The target was the DUF4325 domain-containing protein from Clostridium bornimense.

Target sequence: MVKLIVKNITGGNTSQDEATLLKQIIYENLEEYIELDFLGMDKIPSTFFFTLFSDLIYNKGRNFIIDKIKITNLKNPDAYNRMINGTNF

Starting minibinder sequence: GMLTKEQVEEIKNRLKARYPGEKAKEIEQMMPDEAVDEALLVEVFIYMYPEYAQSLIEIIKEVQ

Predicted complex (target, then binder):
Amino acid sequence: MVKLIVKNITGGNTSQDEATLLKQIIYENLEEYIELDFLGMDKIPSTFFFTLFSDLIYNKGRNFIIDKIKITNLKNPDAYNRMINGTNF
Amino acid sequence: GMLTKEQVEEIKNRLKARYPGEKAKEIEQMMPDEAVDEALLVEVFIYMYPEYAQSLIEIIKEVQ
């Protein structure tokens, strides 16, 4: 399992540029199980999650993300759950 | 186009006024606190928050 400490990768920033950076690092490690650790970060906006996961959901399906990626220390898990579940699946 | 940080904050506040209680709490937690592309924000709402999408579109028109 590869542990990615999101704050260390993004510098605590949740901009679209940092979402794109984190997305690329996830893609580089998809051969492993991944932990995304949000320790020390405030609530994560839904635009960050959408940029991070929308292409992966489209290309590989949401079950791939559920099985491959573990989320830890997230202060606003409902936004992640919305991203994974969507409204029309 | 880009919505400024100030416009994003105003949009958030108007959404919270339309959807009080637990929904306002959700809106506070999901909205960005920075400038954001308008098309991206609309796309996020359609996918993740369709119940708020029409209100978002109306409010974006009001703040521009």
């Amino acid at each position: 399992m590869v542990k990615l400490i999101v704050k260390n990768i993004t510098g605590g920033n949740t901009s679209q540029d940092e979402a794109t950076l984190l997305k690329q690092i996830i893609y580089e490690n998809l051969e492993e199980y991944i932990e995304l650790d949000f320790l020390g970060m405030d609530k994560i906006p839904s635009t960050f999650f959408f940029t991070l996961f929308s292409d992966l959901i489209y290309n590989k399906g949401r079950n791939f993300i559920i099985d491959k990626i573990k989320i830890t220390n997230l202060k606003n898990p409902d936004a992640y759950n919305r991203m994974i579940n969507g409204t029309n699946f | 186009g880009m919505l400024t940080k100030e416009q994003v904050e105003e949009i958030k506040n108007r959404l919270k006024a339309r959807y009080p209680g637990e929904k306002a709490k959700e809106i506070e937690q999901m909205m960005p606190d920075e400038a954001v592309d308008e098309a991206l924000l609309v796309e996020v709402f359609i996918y993740m928050y369709p119940e708020y999408a029409q209100s978002l579109i109306e409010i974006i028109k009001e703040v521009q």

Every structure and outcome below reflects a computational prediction of the interface, not an experiment.

The first step introduced Leu40→Phe, Glu43→Val and Tyr47→Met into the binder, giving a predicted loss in affinity. Phe40 and Val43 preserved the earlier contacts. Tyr47, however, had lain against target Phe50, Met83 and Gly86 and hydrogen-bonded to the Met83 backbone, whereas Met47 reached only Phe50. Losing the ring and its hydroxyl was a plausible cause, and the starting design remained the parent.

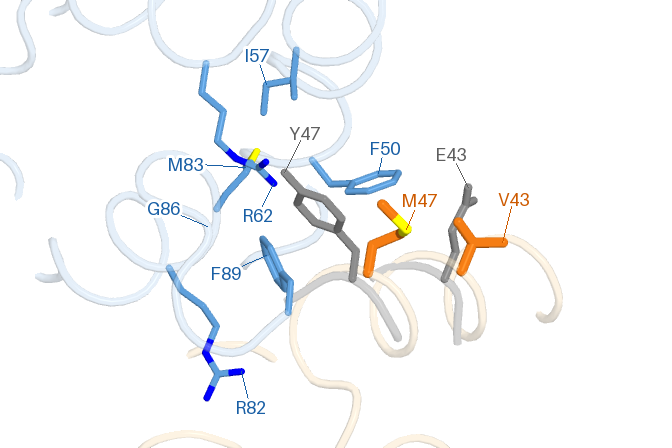
Tyr47→Met and Glu43→Val near target Phe50, Met83 and Gly86, with old side chains gray, new ones orange and target residues blue. In every panel, a dashed line is a polar contact in that particular model; only those that persist from model to model count as bonds in the text.

Following Pro32→Met, Glu34→Arg and Glu51→Lys, the binder was predicted to bind much more weakly. In the parent, loop residues Pro32 and Glu34 rested on target Thr47 and Ser15, and Glu51 formed a salt bridge with target Arg82. The variant could not be placed reliably, so charge reversal beside Arg82 was only a possible explanation.

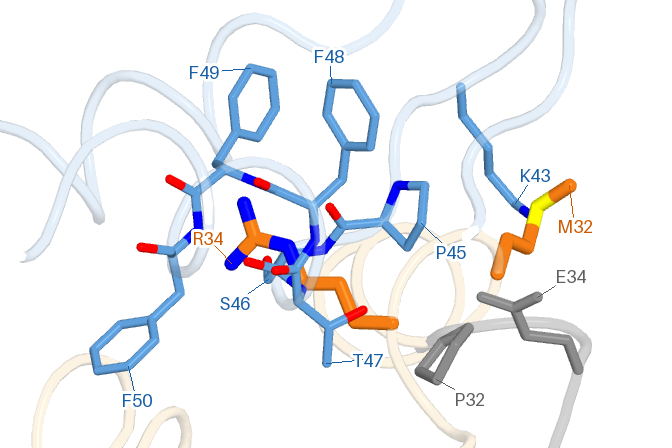
Glu34→Arg and Pro32→Met, overlaid on the parent's pose, near target Pro45, Ser46 and Thr47.

With Glu28→Asp, Leu40→Pro and Glu43→Gln, binding would probably be severely compromised. Gln43 still met target Phe50, but Pro40 lost the leucine's contacts with target Gln16, Thr47 and Phe50. Binder Met30 also lost its packing and backbone hydrogen bond with target Ser46. Proline may have distorted the third helix.

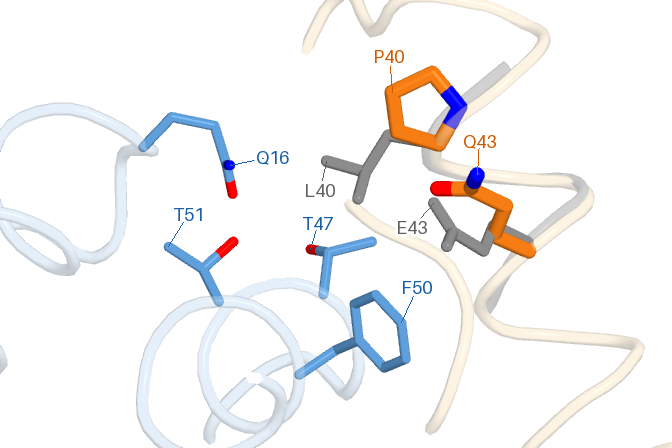
Leu40→Pro and Glu43→Gln near target Gln16, Thr47 and Phe50.

The Pro32→Ile, Leu40→Ile and Tyr47→Val substitutions sharply reduced predicted affinity. No dependable binding mode emerged. All three positions had touched the target, and valine could offer neither the reach nor the hydroxyl that tyrosine had brought to target Met83.

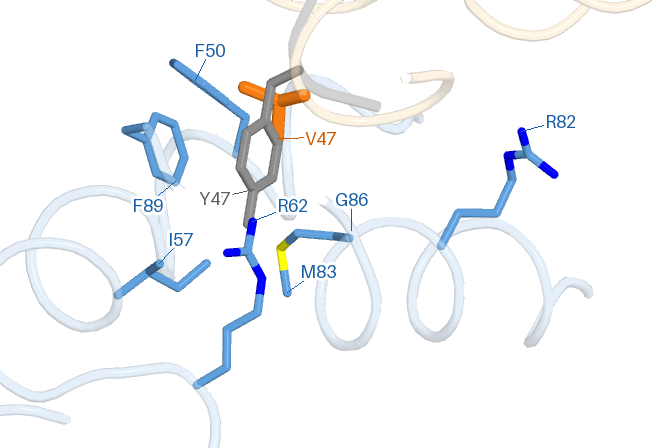
Tyr47→Val near target Phe50, Met83 and Gly86.

Calculations for Glu28→Met, Glu34→Asp and Glu51→Gln indicated much weaker binding. The binder's placement was again uncertain. Neutral Gln51 could not reproduce the salt bridge to target Arg82, although shortening the side chain beside target Ser15 might also have mattered.

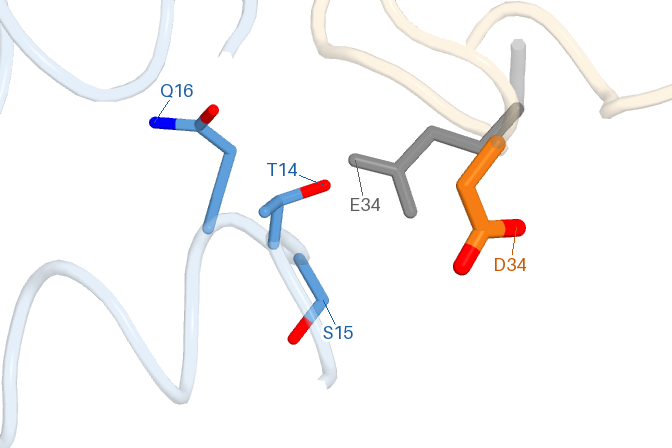
Glu34→Asp near target Thr14, Ser15 and Gln16.

When Gln29→Glu and Glu43→Lys were made, predicted binding went up, and this variant became the parent. The contacts were unchanged, with binder position 29 against target Lys43 and binder position 43 against target Phe50. An acid beside the target's lysine may have been favorable, but no salt bridge was evident, and neither substitution was tested alone.

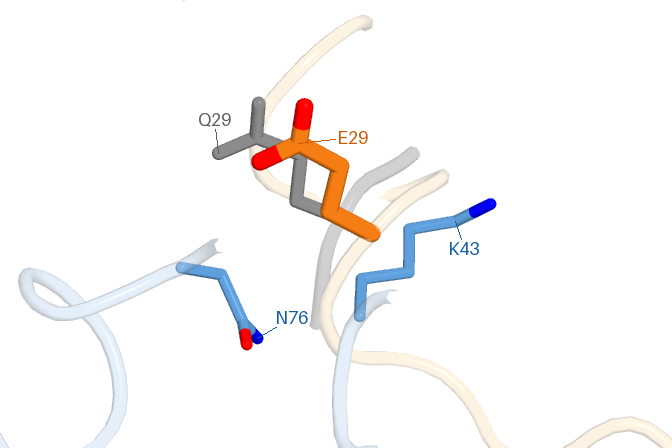
Gln29→Glu near target Lys43 and Asn76.

The variant carrying Glu26→Asp and Glu29→Lys showed a large computed loss in affinity. Asp26 lost the glutamate's salt bridge to target Arg82, perhaps for lack of reach, and Lys29 only grazed the like-charged target Lys43. Binder Met30 and Pro32 also disengaged from target Ser46 and Thr47.

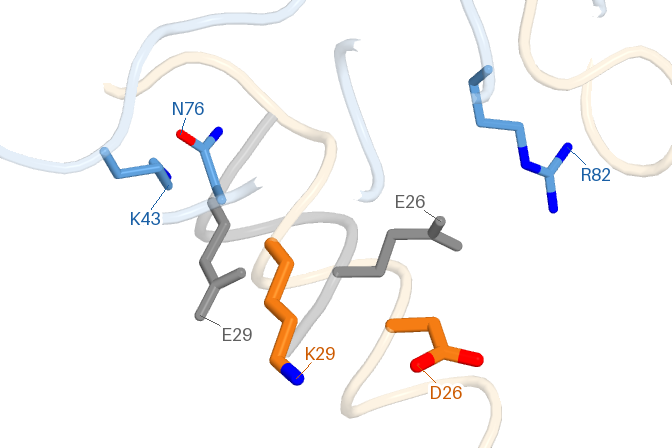
Glu29→Lys and Glu26→Asp near target Lys43, Asn76 and Arg82.

After Glu26→Leu, Leu40→Phe and Glu51→Met, the binder was expected to bind far more weakly. Both salt bridges to target Arg82 disappeared, as did its hydrogen bond with the backbone of binder Met48, and Phe40 missed target Gln16. Nonpolar side chains presumably made poor partners for the arginine.

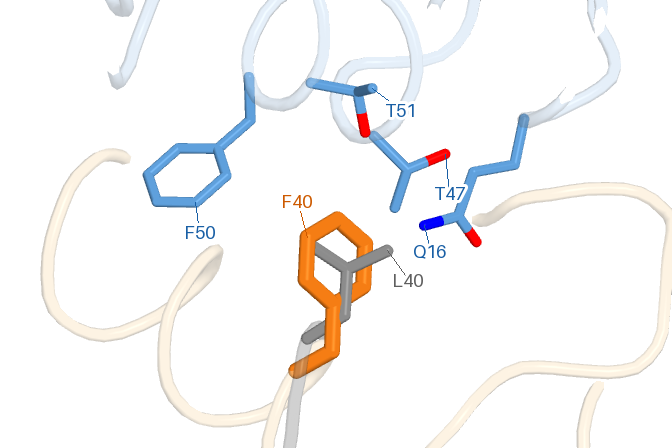
Leu40→Phe near target Gln16, Thr47 and Phe50.

If Glu28→Asp, Glu34→Ala and Glu51→Phe were made, binding would probably be greatly impaired. None of the new residues held a contact, so the links to target Ser15 and from position 51 to target Arg82 were lost. The backbone hydrogen bond with target Ser46 moved from binder Met30 to Glu29, suggesting that this segment had slipped.

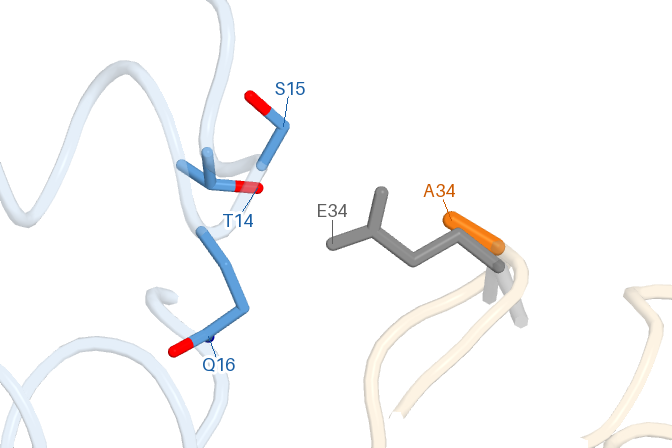
Glu34→Ala near target Thr14, Ser15 and Gln16.

The Met30→Arg and Glu34→Gln substitutions greatly lowered predicted affinity. The parent's contacts at these positions had been with target Ser46 and Ser15, but the variant had no trustworthy placement. Arg30 might have been unwelcome so near target Arg82.

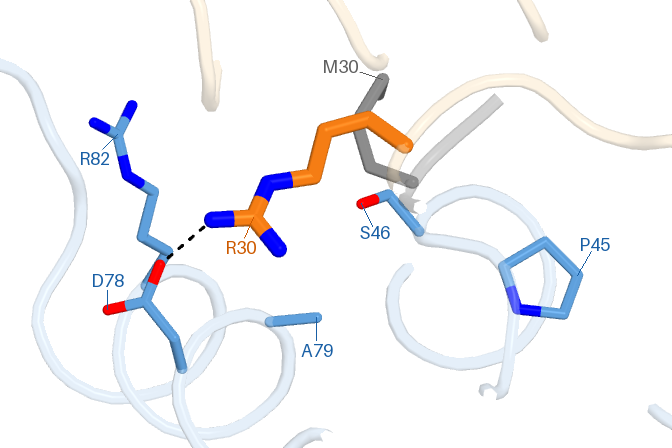
Met30→Arg near target Pro45, Ser46 and Arg82.

For Pro32→Tyr, Lys43→Leu and Tyr49→Trp, much weaker binding was computed. Leu43 still touched target Phe50, while Tyr32 met target Lys43 and Pro45 instead of Thr47. Trp49 stayed against target Arg82 but lost the tyrosine's packing and hydrogen bond with target Ser46. Binder Met30 also left that serine, so the bulkier rings may have displaced the binder there.

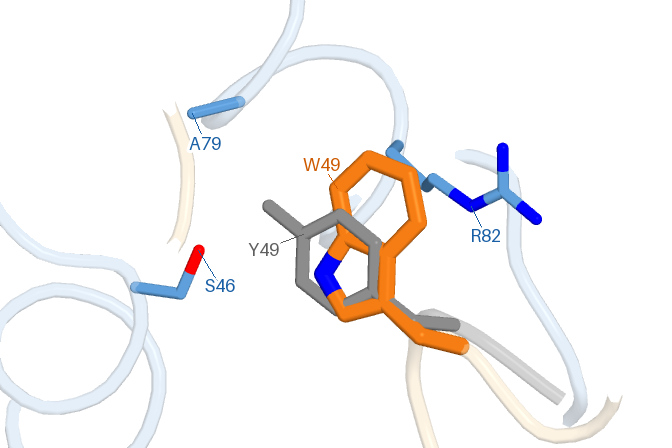
Tyr49→Trp near target Ser46, Ala79 and Arg82.

On making Gly1→Met, Lys23→Glu and Ala39→Ser, predicted binding rose, and all three were carried into a new parent. None of these positions held a lasting target contact before or after, so direct interactions did not explain the gain. Binder Glu29 did acquire a salt bridge with target Lys43, possibly through an indirect effect on charge or conformation.

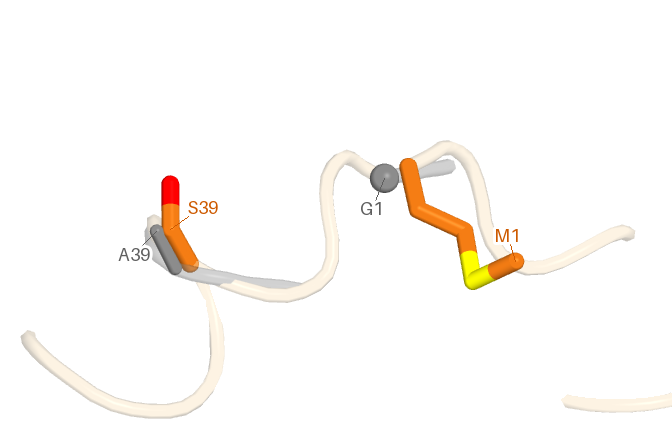
Gly1→Met and Ala39→Ser, with no target residue close enough to be drawn.

The Glu26→Lys and Met31→His variant gave a large predicted loss in affinity. Its position on the target was unresolved. Met31 had only brushed target Pro45, whereas Glu26 had paired with target Arg82, making the charge reversal the likelier cause.

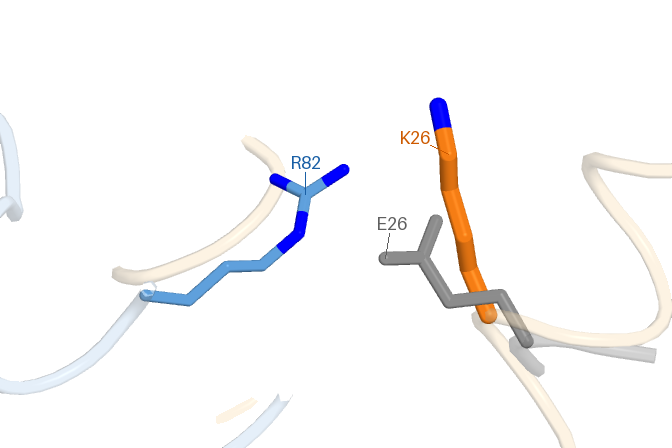
Glu26→Lys, overlaid on the parent's pose, near target Arg82.

Following Glu29→Tyr, Leu40→Asp and Met48→Tyr, the binder was predicted to bind far less strongly. No reliable complex was obtained. The substitutions removed the acid facing target Lys43, put a charge where leucine had met target Phe50, and enlarged a residue lodged among target Ser46, Arg82 and Met83. Any of these could have contributed.

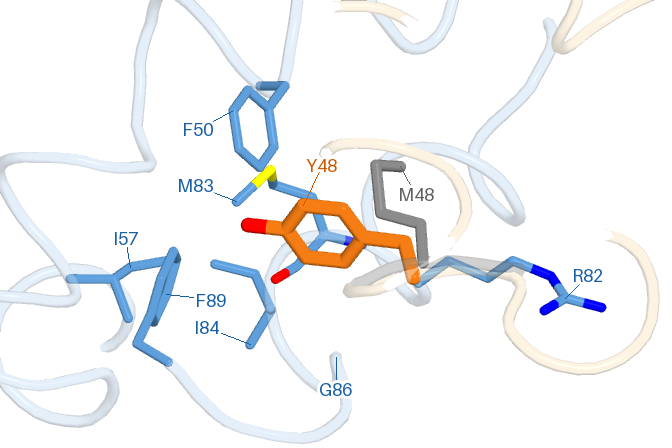
Met48→Tyr, overlaid on the parent's pose, near target Phe50, Arg82 and Met83.

With Met30→Gln and Tyr47→Leu, binding would probably be badly compromised. In this parent, Tyr47 touched target Phe50, Met83, Gly86 and Phe89 and hydrogen-bonded with Arg62, Met83 and Thr87. Leu47 retained only the phenylalanine contacts, suggesting that hydrophobicity alone was insufficient. Gln30 kept the backbone bond to target Ser46 but traded packing for a further hydrogen bond, and the salt bridge from binder Glu29 broke.

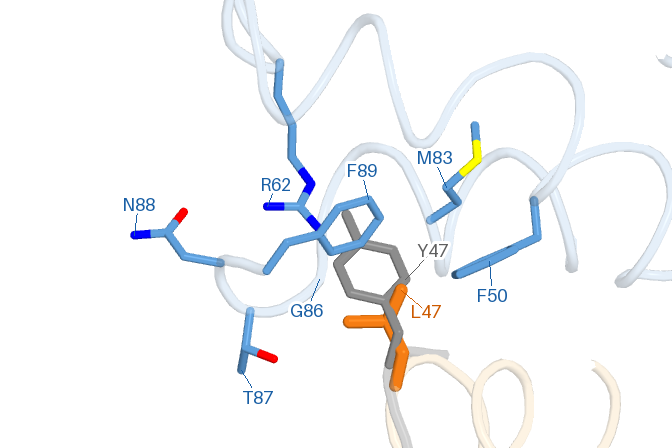
Tyr47→Leu near target Phe50, Arg62, Met83, Thr87 and Phe89.

The Met31→Leu and Tyr49→Arg substitutions strongly reduced modelled affinity. Leu31 remained marginal to the interface. Arg49 lost the tyrosine's contacts with target Ser46 and brought a probably repulsive charge near target Arg82. Binder Glu29 switched its salt bridge from target Lys43 to Arg82 and took over Met30's backbone bond to Ser46.

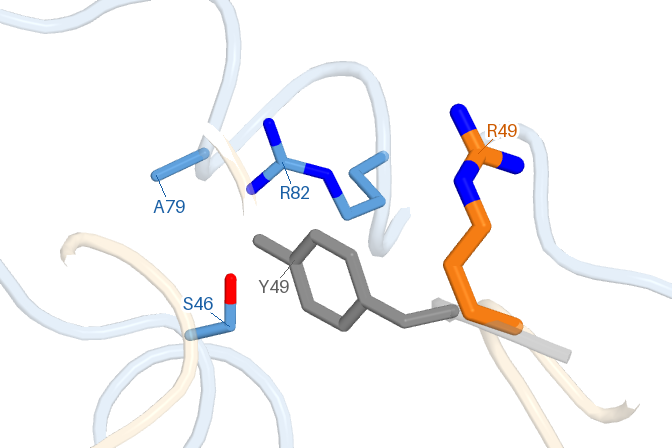
Tyr49→Arg near target Ser46, Ala79 and Arg82.

Calculations for Glu29→Asn and Met30→Tyr pointed to much weaker binding. Asn29 replaced the salt bridge to target Lys43 with a hydrogen bond. Tyr30 kept the backbone bond to target Ser46 but no longer nestled against it, and binder Glu26 lost its pairing with target Arg82. The loss of both ion pairs may have accounted for the decline.

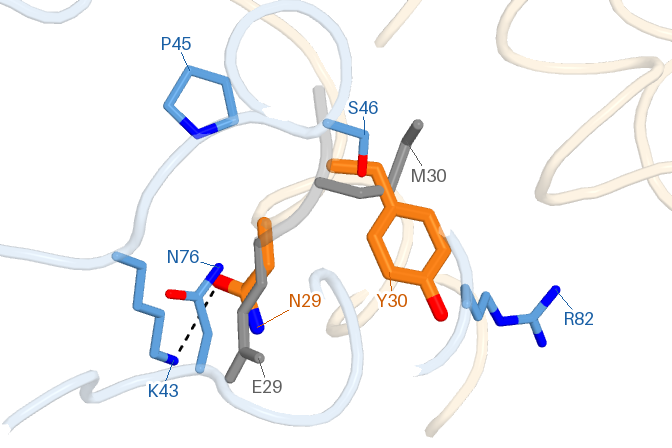
Glu29→Asn and Met30→Tyr near target Lys43, Ser46 and Arg82.

The best design came from the twelfth step and combined Gly1→Met, Lys23→Glu, Gln29→Glu, Ala39→Ser and Glu43→Lys. Its interface was modelled with confidence, and it was predicted to bind far better than the starting design.

Final sequence: MMLTKEQVEEIKNRLKARYPGEEAKEIEEMMPDEAVDESLLVKVFIYMYPEYAQSLIEIIKEVQ

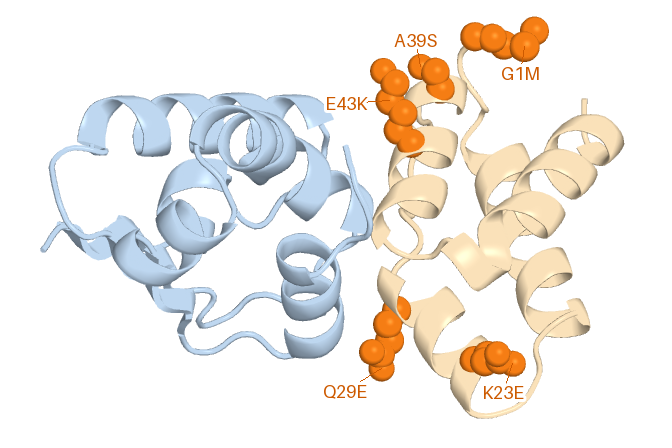
The final complex, with the target pale blue, the binder pale orange and side chains differing from the start shown as orange spheres.

Overall, the predictions favored glutamates at binder positions 26 and 51 facing target Arg82, and at 29 facing target Lys43. They also favored a nonpolar face of Leu40, Val44, Tyr47 and Met48 across target Thr47, Phe50 and Met83, with Tyr47 adding hydrogen bonds. Met30 and Tyr49 held target Ser46, while Pro32 and Glu34 met target Thr47 and Ser15. Position 43 kept contact with target Phe50 through varied side chains.

Because substitutions were always combined, individual preferences remained inferences. The predictions argued against basic residues near target Arg82 or Lys43, shortened or neutralized glutamates, aliphatic replacements for Tyr47, proline or aspartate at position 40, and bulkier rings around target Ser46.